The target is a DNA-binding protein from Bacillota, possibly a single domain of it.

Target sequence: MQKIKVCNSLAKIRKSKGYTQIQLSELTGISQQYISSVERGIIVPTIQRAIQLAEVLGECYGNIFYKCIKG

Starting nanobody, numbered sequentially along the chain: QVQLVETGGGLVQAGGSLRLSCAASGRTISTYWMAWFRQAPGTEREFVALITWGGNAAYADSVKGRFVISRDNDKNMAYLQMNSLKSEDTAIYYCGAIRGGLGPSPFSPSRYSYWGQGTQVTVSS

Predicted starting complex, target first:
């Protein structure tokens, strides 16, 4: 079975919306360390965490987290 | 459509406390983010505090540790507890509400669709 790799634009979208990692952490209740790890691709967030991040950023979660095409 | 009314403003000496209330009507606030902004004469409306519908809060650096935002969805109210007040806290305080979802930064007043008429807070030295 082929694994699906998840890519993200979290850092790009967060910065474009004017959030620091600390502000995003405060508003989501997700630790800054978790957010940093997600942005660096070290971890893939749970669906719940992905929705929380998207809600605070005012963005569809599929624009932030998506299937990598080649990678 | 949400109507918002701020109360609780007044004159207070520096170091004192006030609690602002924001009464909402028309719709329940349970699915709204609630925020407080303030505006001193000759300035733009500036962010003070924000509380998500889930209860997480963020504050402007100038008020961190002194102000506490809260909400009571059963009473359809949001609150701002202001402690250790300083003369620079003098302003008209506005309650705002936004629906979650797509939009610009919640720290910008342009993000908010609904505002109250404001309540004056004056901190004397």
């Amino acid at each position: 079975m082929q694994k699906i790799k998840v890519c993200n634009s979290l850092a790009k979208i967060r910065k474009s919306k004017g959030y620091t990692q600390i502000q995003l952490s405060e508003l989501t209740g997700i630790s800054q360390q978790y957010i940093s790890s997600v942005e660096r691709g070290i971890i893939v967030p749970t669906i719940q965490r992905a929705i929380q991040l998207a809600e605070v950023l005012g963005e569809c979660y599929g624009n932030i987290f998506y299937k990598c095409i080649k990678g | 459509q949400v109507q918002l009314v701020e109360t609780g403003g007044g004159l207070v000496q520096a170091g004192g406390s006030l609690r602002l209330s924001c009464a909402a009507s028309g719709r329940t606030i349970s699915t709204y983010w609630m925020a407080w902004f303030r505006q001193a004469p000759g300035t733009e409306r500036e962010f003070v505090a924000l509380i998500t519908w889930g209860g997480n809060a963020a504050y402007a650096d100038s008020v961190k540790g002194r102000f506490v935002i809260s909400r009571d969805n059963d009473k359809n109210m949001a609150y701002l507890q202001m402690n250790s007040l300083k003369s620079e806290d003098t302003a008209i305080y506005y309650c705002g509400a936004i629906r979650g979802g797509l939009g610009p930064s919640p720290f910008s007043p342009s993000r908010y669709s609904y505002w109250g008429q404001g309540t004056q807070v004056t901190v004397s030295s």

All structures and binding outcomes here are computed predictions, and none has been measured in an experiment.

## Design 1

What happens when the nanobody's Thr52, in CDR2, is changed to Ile?

Prediction: This design is expected to be a stronger binder than the starting one and becomes the incumbent. The starting nanobody has no reliable placement on the target, whereas the new one settles with Ile52 against the target's Leu27. Trading a hydroxyl for more hydrocarbon probably gives that leucine a better partner.

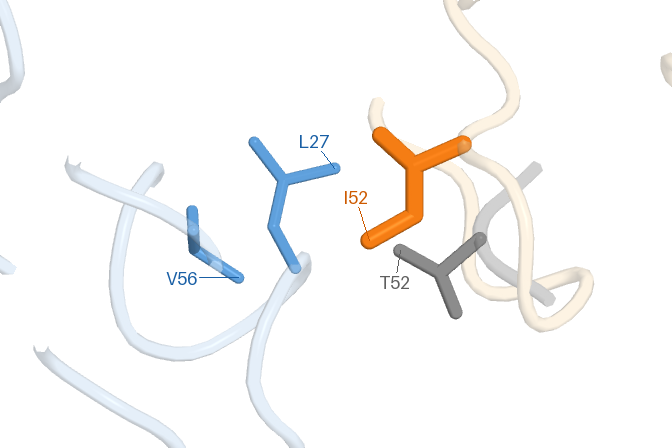
Thr52 to Ile beside the target's Leu27 and Val56, with the old side chain gray, the new one orange and target residues blue. Here and below, any dashes link polar atoms that lie close in one sampled model; only those that persist from model to model count as bonds in the text.

## Design 2

How does the nanobody fare with Ile52 to Phe at the same position?

Prediction: A much weaker binder is expected, so Ile52 stays. Isoleucine rests on the target's Leu27, but with phenylalanine the complex has no dependable arrangement. Hydrophobicity alone seems insufficient, and the broad, rigid ring may not fit where a branched aliphatic chain does.

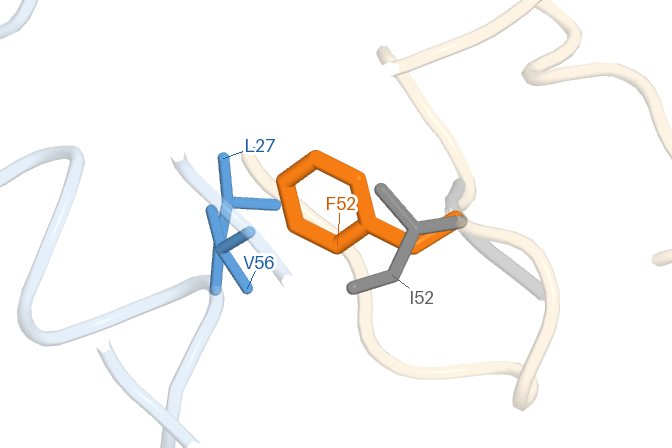
Ile52 to Phe, with the variant overlaid on the earlier pose, near the target's Leu27 and Val56.

## Design 3

What does Gly101 to Phe do in the nanobody's CDR3?

Prediction: The design is expected to bind about as well as the incumbent, which is retained. Gly101 only grazes the target's Lys17, Val56, Leu57 and Gly58, while Phe101 lies against Gly58. Exchanging several faint contacts for one firmer one apparently brings no net gain.

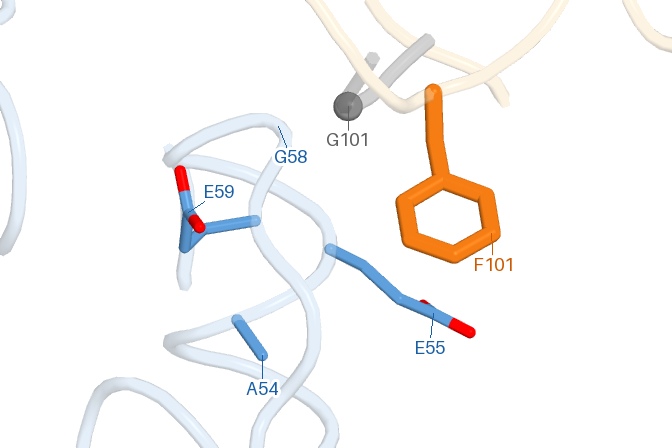
Gly101 to Phe, with the old binder overlaid on the new pose, near the target's Ala54, Glu55, Gly58 and Glu59.

## Design 4

What follows from Tyr59 to Ile in CDR2?

Prediction: Expected binding is essentially unchanged, and Tyr59 is kept. Either side chain just brushes the target's Glu26. The position appears to be peripheral, with little riding on the tyrosine's ring or hydroxyl.

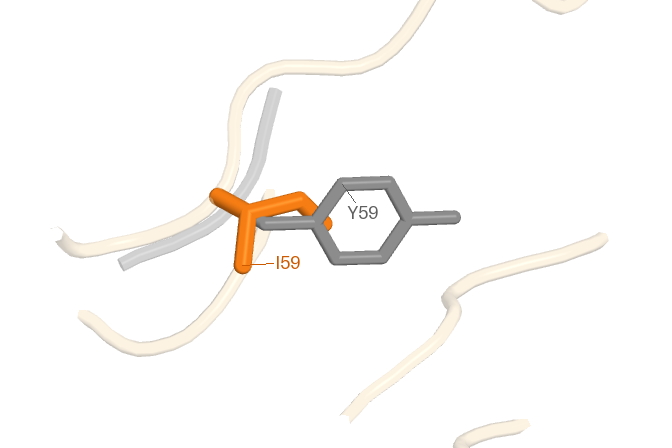
Tyr59 to Ile, with no target residue close enough to be drawn.

## Design 5

Next door in CDR2, what is the effect of Ala58 to His?

Prediction: This replacement is expected to make a weaker binder, and the incumbent stands. The methyl group of Ala58 sits against the target's Leu27, and with histidine the nanobody can no longer be placed with confidence. A larger, polar ring is probably a poor match for this close hydrophobic contact.

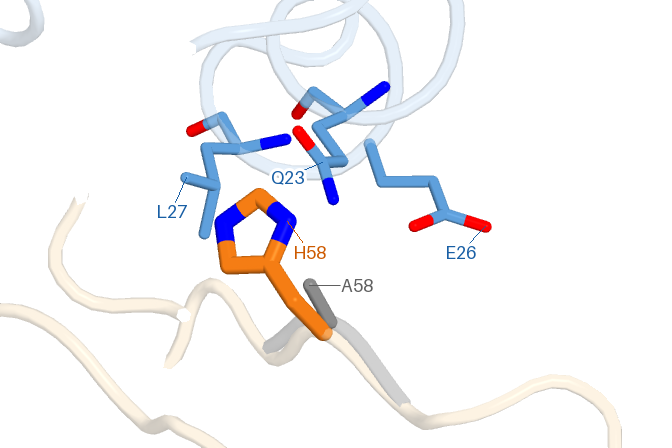
Ala58 to His, with the variant overlaid on the earlier pose, near the target's Gln23, Glu26 and Leu27.

## Design 6

How does Trp33 to Tyr, in CDR1, compare with the incumbent?

Prediction: The tyrosine design is expected to be the weaker binder, so Trp33 remains. Tryptophan presses on the target's Val56, whereas tyrosine leaves the binding mode uncertain. Both are aromatic, but the smaller ring with its polar tip may cover the valine less well.

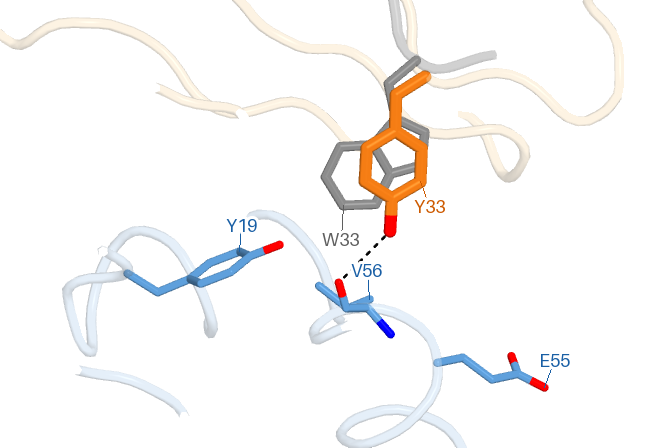
Trp33 to Tyr near the target's Tyr19, Glu55 and Val56.

## Design 7

What comes of Phe107 to Asn in CDR3?

Prediction: The result is expected to be a far weaker binder and is set aside. Phe107 lies across the target's Tyr19 and Gln23, and no reliable complex emerges with asparagine. A short polar amide offers little of the flat, nonpolar surface that a phenyl ring presents, which suggests that this packing helps anchor the loop.

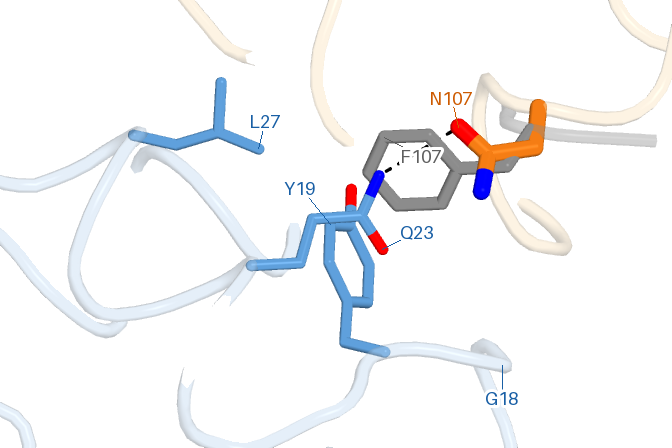
Phe107 to Asn near the target's Gly18, Tyr19, Gln23 and Leu27.

## Design 8

One residue earlier in CDR3, what does Pro106 to Trp do?

Prediction: Binding is expected to be much weaker, and the incumbent keeps its proline. Pro106 nestles against the target's Tyr19, while the tryptophan design finds no well-defined position on the target. The likely difficulty is bulk, since the loop runs close to Tyr19 and may leave no room for an indole.

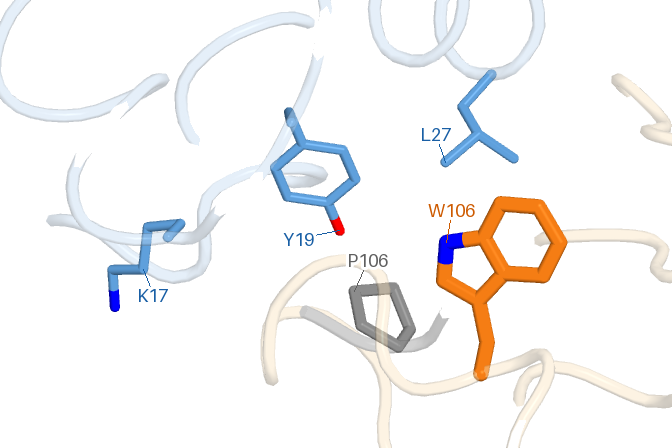
Pro106 to Trp near the target's Lys17, Tyr19 and Leu27.

## Design 9

What is the outcome of Gly101 to Pro in CDR3?

Prediction: Neither a stronger nor a weaker binder is expected, and Gly101 stays. Glycine's light contacts with the target's Lys17, Val56, Leu57 and Gly58 give way to proline resting on Gly58. With flexible glycine, bulky phenylalanine and rigid proline faring alike, this position seems tolerant.

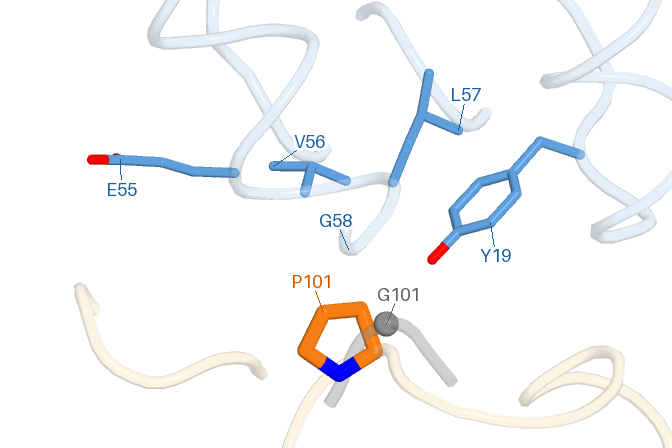
Gly101 to Pro near the target's Tyr19, Glu55, Val56, Leu57 and Gly58.

## Design 10

How does the nanobody respond to Leu102 to Lys, also in CDR3?

Prediction: A stronger binder is expected, and this design takes over as the incumbent, carrying Ile52 and Lys102. Both leucine and lysine merely skim the target's Gly58, so the contacts do not explain the gain. A charged side chain may simply be more comfortable than a greasy one at the edge of the interface.

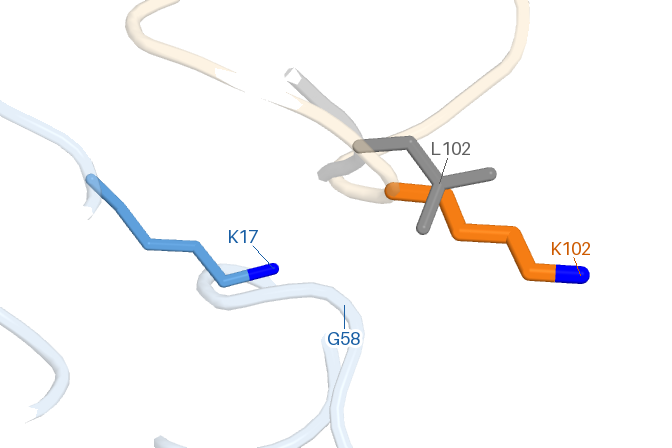
Leu102 to Lys near the target's Lys17 and Gly58.

## Design 11

What happens with Trp53 to Asp in CDR2?

Prediction: The design is expected to bind about as strongly as the incumbent and is not adopted. Trp53 makes only glancing contact with the target's Glu55, and Asp53 makes no lasting contact at all. Despite its size, this tryptophan appears to contribute little.

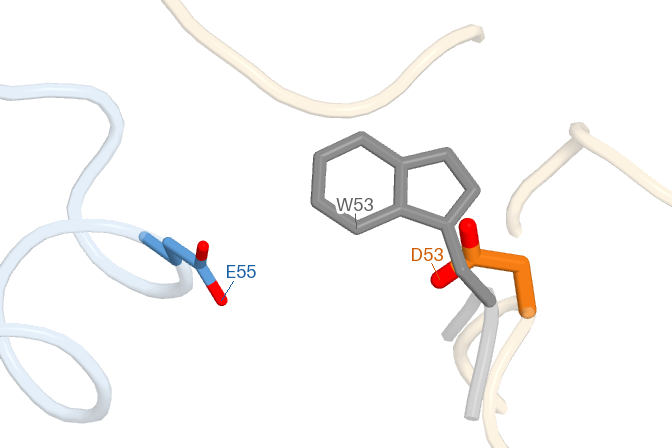
Trp53 to Asp near the target's Glu55.

## Design 12

What if Trp53 to Asp is combined with Gly54 to Thr in CDR2?

Prediction: Together they are expected to give a stronger binder, and both enter the incumbent. Asp53 again gives up the faint contact with the target's Glu55. Gly54 has no persistent contact, while Thr54 lightly touches the target's Leu27. Since Asp53 alone makes little difference, the threonine seems to tip the balance, perhaps through that contact or by restraining the loop. It is not tried alone, so it may need Asp53 beside it.

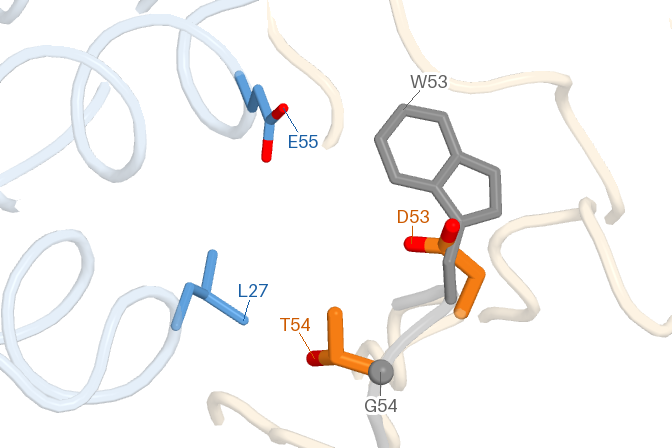
Trp53 to Asp and Gly54 to Thr near the target's Leu27 and Glu55.

## Design 13

Back in CDR3, what does Pro106 to Ala do?

Prediction: No real change in binding is expected, so Pro106 is kept. Where proline packs against the target's Tyr19, alanine hydrogen-bonds to it through the backbone. The nanobody's Ser105 switches its hydrogen bond with the target's Lys17 to a backbone-to-backbone one and replaces Phe107 against the target's Gly18. The nanobody's Ala58 also shifts from the target's Leu27 to Glu26. These exchanges seem to cancel, suggesting that position 106 needs a compact residue more than proline itself.

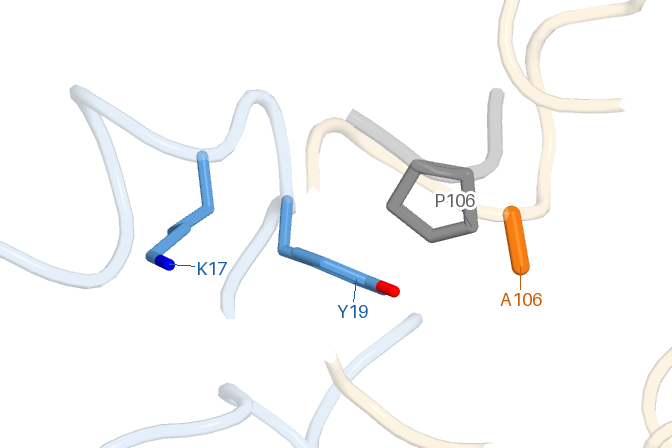
Pro106 to Ala near the target's Lys17 and Tyr19.

## Design 14

How does Ala58 to Lys, in CDR2, turn out?

Prediction: This one is expected to be a much weaker binder, and Ala58 stays. Alanine fits against the target's Leu27, but lysine leaves the complex without a trustworthy pose. Although the target's Glu26 is nearby and could in principle pair with a positive charge, a long, charged chain seems to suit this snug spot poorly.

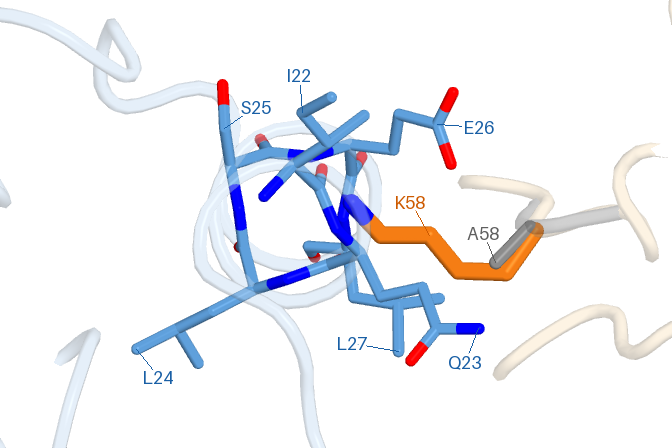
Ala58 to Lys, with the variant overlaid on the earlier pose, near target residues Ile22 through Leu27.

## Design 15

And what about Ala58 to Val?

Prediction: Valine is expected to leave binding about level with the incumbent, which holds its place. Val58 keeps alanine's contact with the target's Leu27 and also reaches Gln23 and Glu26, but the nanobody's Leu50 loses its own contact with Leu27. The gain and loss may offset each other. Taken with histidine and lysine, this points to a site for small, nonpolar side chains.

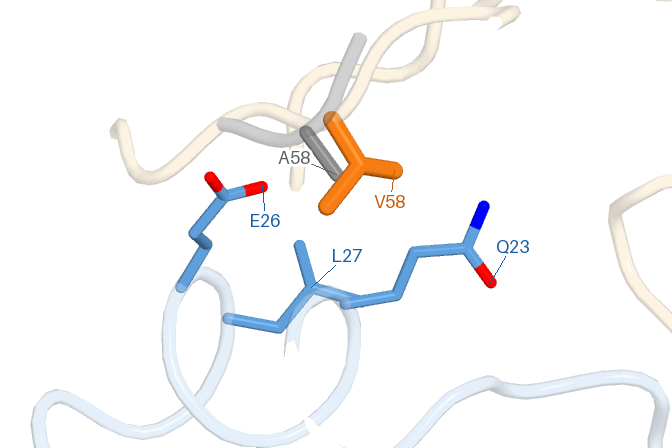
Ala58 to Val near the target's Gln23, Glu26 and Leu27.

## Design 16

What is the effect of Ile98 to Arg near the start of CDR3?

Prediction: The arginine design is expected to be a stronger binder and becomes the incumbent. Neither residue stays in contact with the target, but the backbone of the nanobody's Gly103 gains a hydrogen bond to the target's Lys17. The benefit may be indirect, arising from how CDR3 is held.

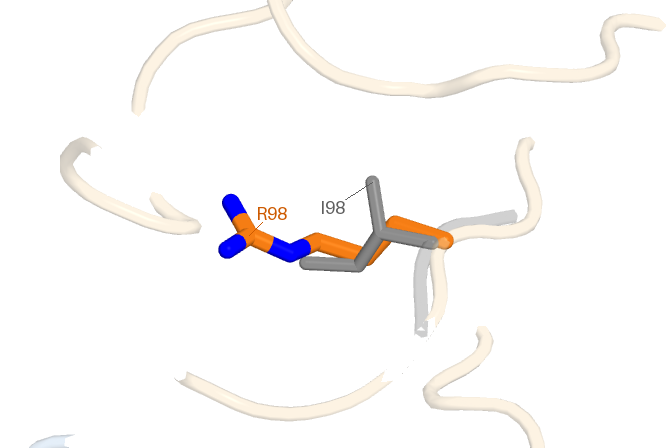
Ile98 to Arg, with no target residue close enough to be drawn.

## Design 17

Farther along CDR3, what follows from Arg111 to Gly?

Prediction: The nanobody is expected to be a stronger binder, and Gly111 is carried forward. Position 111 has no sustained contact with the target before or after, so the contacts offer no explanation. Added loop flexibility or the loss of a positive charge could play a part.

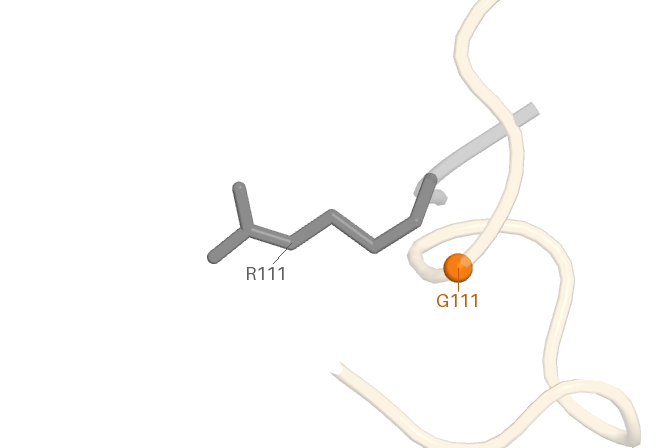
Arg111 to Gly, with no target residue close enough to be drawn.

## Design 18

How do Leu50 to Tyr and Tyr59 to Phe, both in CDR2, work together?

Prediction: The pair is expected to make a far weaker binder, leaving the incumbent in place. Like leucine, Tyr50 lies against the target's Leu27, and it adds a hydrogen bond to the target's Tyr19. Position 59 trades a slight contact with the target's Glu26 for one with Gln23. These contacts do not account for the drop. Crowding by Tyr50 is plausible, given that position 59 tolerates isoleucine, but neither replacement is tried alone.

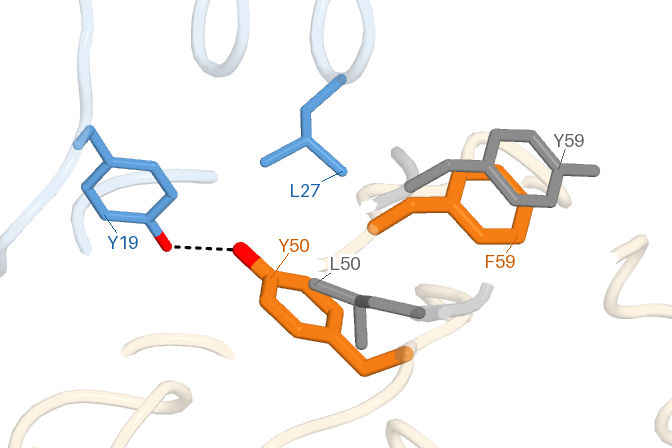
Leu50 to Tyr and Tyr59 to Phe near the target's Tyr19 and Leu27.

## What this target wants

The best design overall is Design 17, which carries Ile52, Asp53, Thr54, Arg98, Lys102 and Gly111. It is expected to be a much stronger binder than the starting nanobody, and its interface is modelled with confidence.

Its sequence: QVQLVETGGGLVQAGGSLRLSCAASGRTISTYWMAWFRQAPGTEREFVALIIDTGNAAYADSVKGRFVISRDNDKNMAYLQMNSLKSEDTAIYYCGARRGGKGPSPFSPSGYSYWGQGTQVTVSS

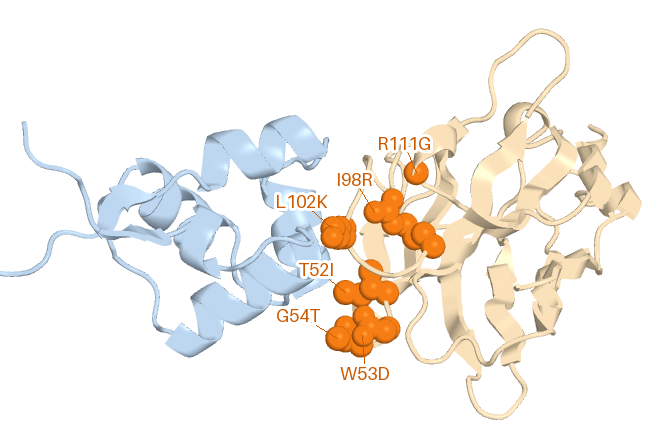
The whole final complex, with the target pale blue, the binder pale orange and the side chains that differ from the start as orange spheres.

The predictions favor close, mostly aliphatic packing around the target's helical Leu27. The nanobody's Leu50, Ile52, Asn56 and Ala58 all rest on it, and Asn56 also hydrogen-bonds to its backbone. Position 52 does best with isoleucine, and position 58 with alanine or valine. Nearby, the nanobody's Trp33 covers the target's Val56, and framework Lys64 forms a salt bridge with the target's Glu26.

CDR3 holds the target loop around Tyr19. The predictions favor a compact residue at 106 and keeping the aromatic Phe107, which spans the target's Gly18, Tyr19 and Gln23. The backbones of the nanobody's Gly101 and Gly103 hydrogen-bond to the target's Lys17, and Ser105 bonds to that lysine's backbone. Positions 53, 59 and 101 tolerate the single replacements tried, while gains at 98, 102 and 111 come with little or no direct contact.

The predictions argue against bulky rings at nanobody positions 52 and 106, large polar or charged side chains at 58, a smaller ring at 33, a short polar residue at 107, and the pairing of Tyr50 with Phe59.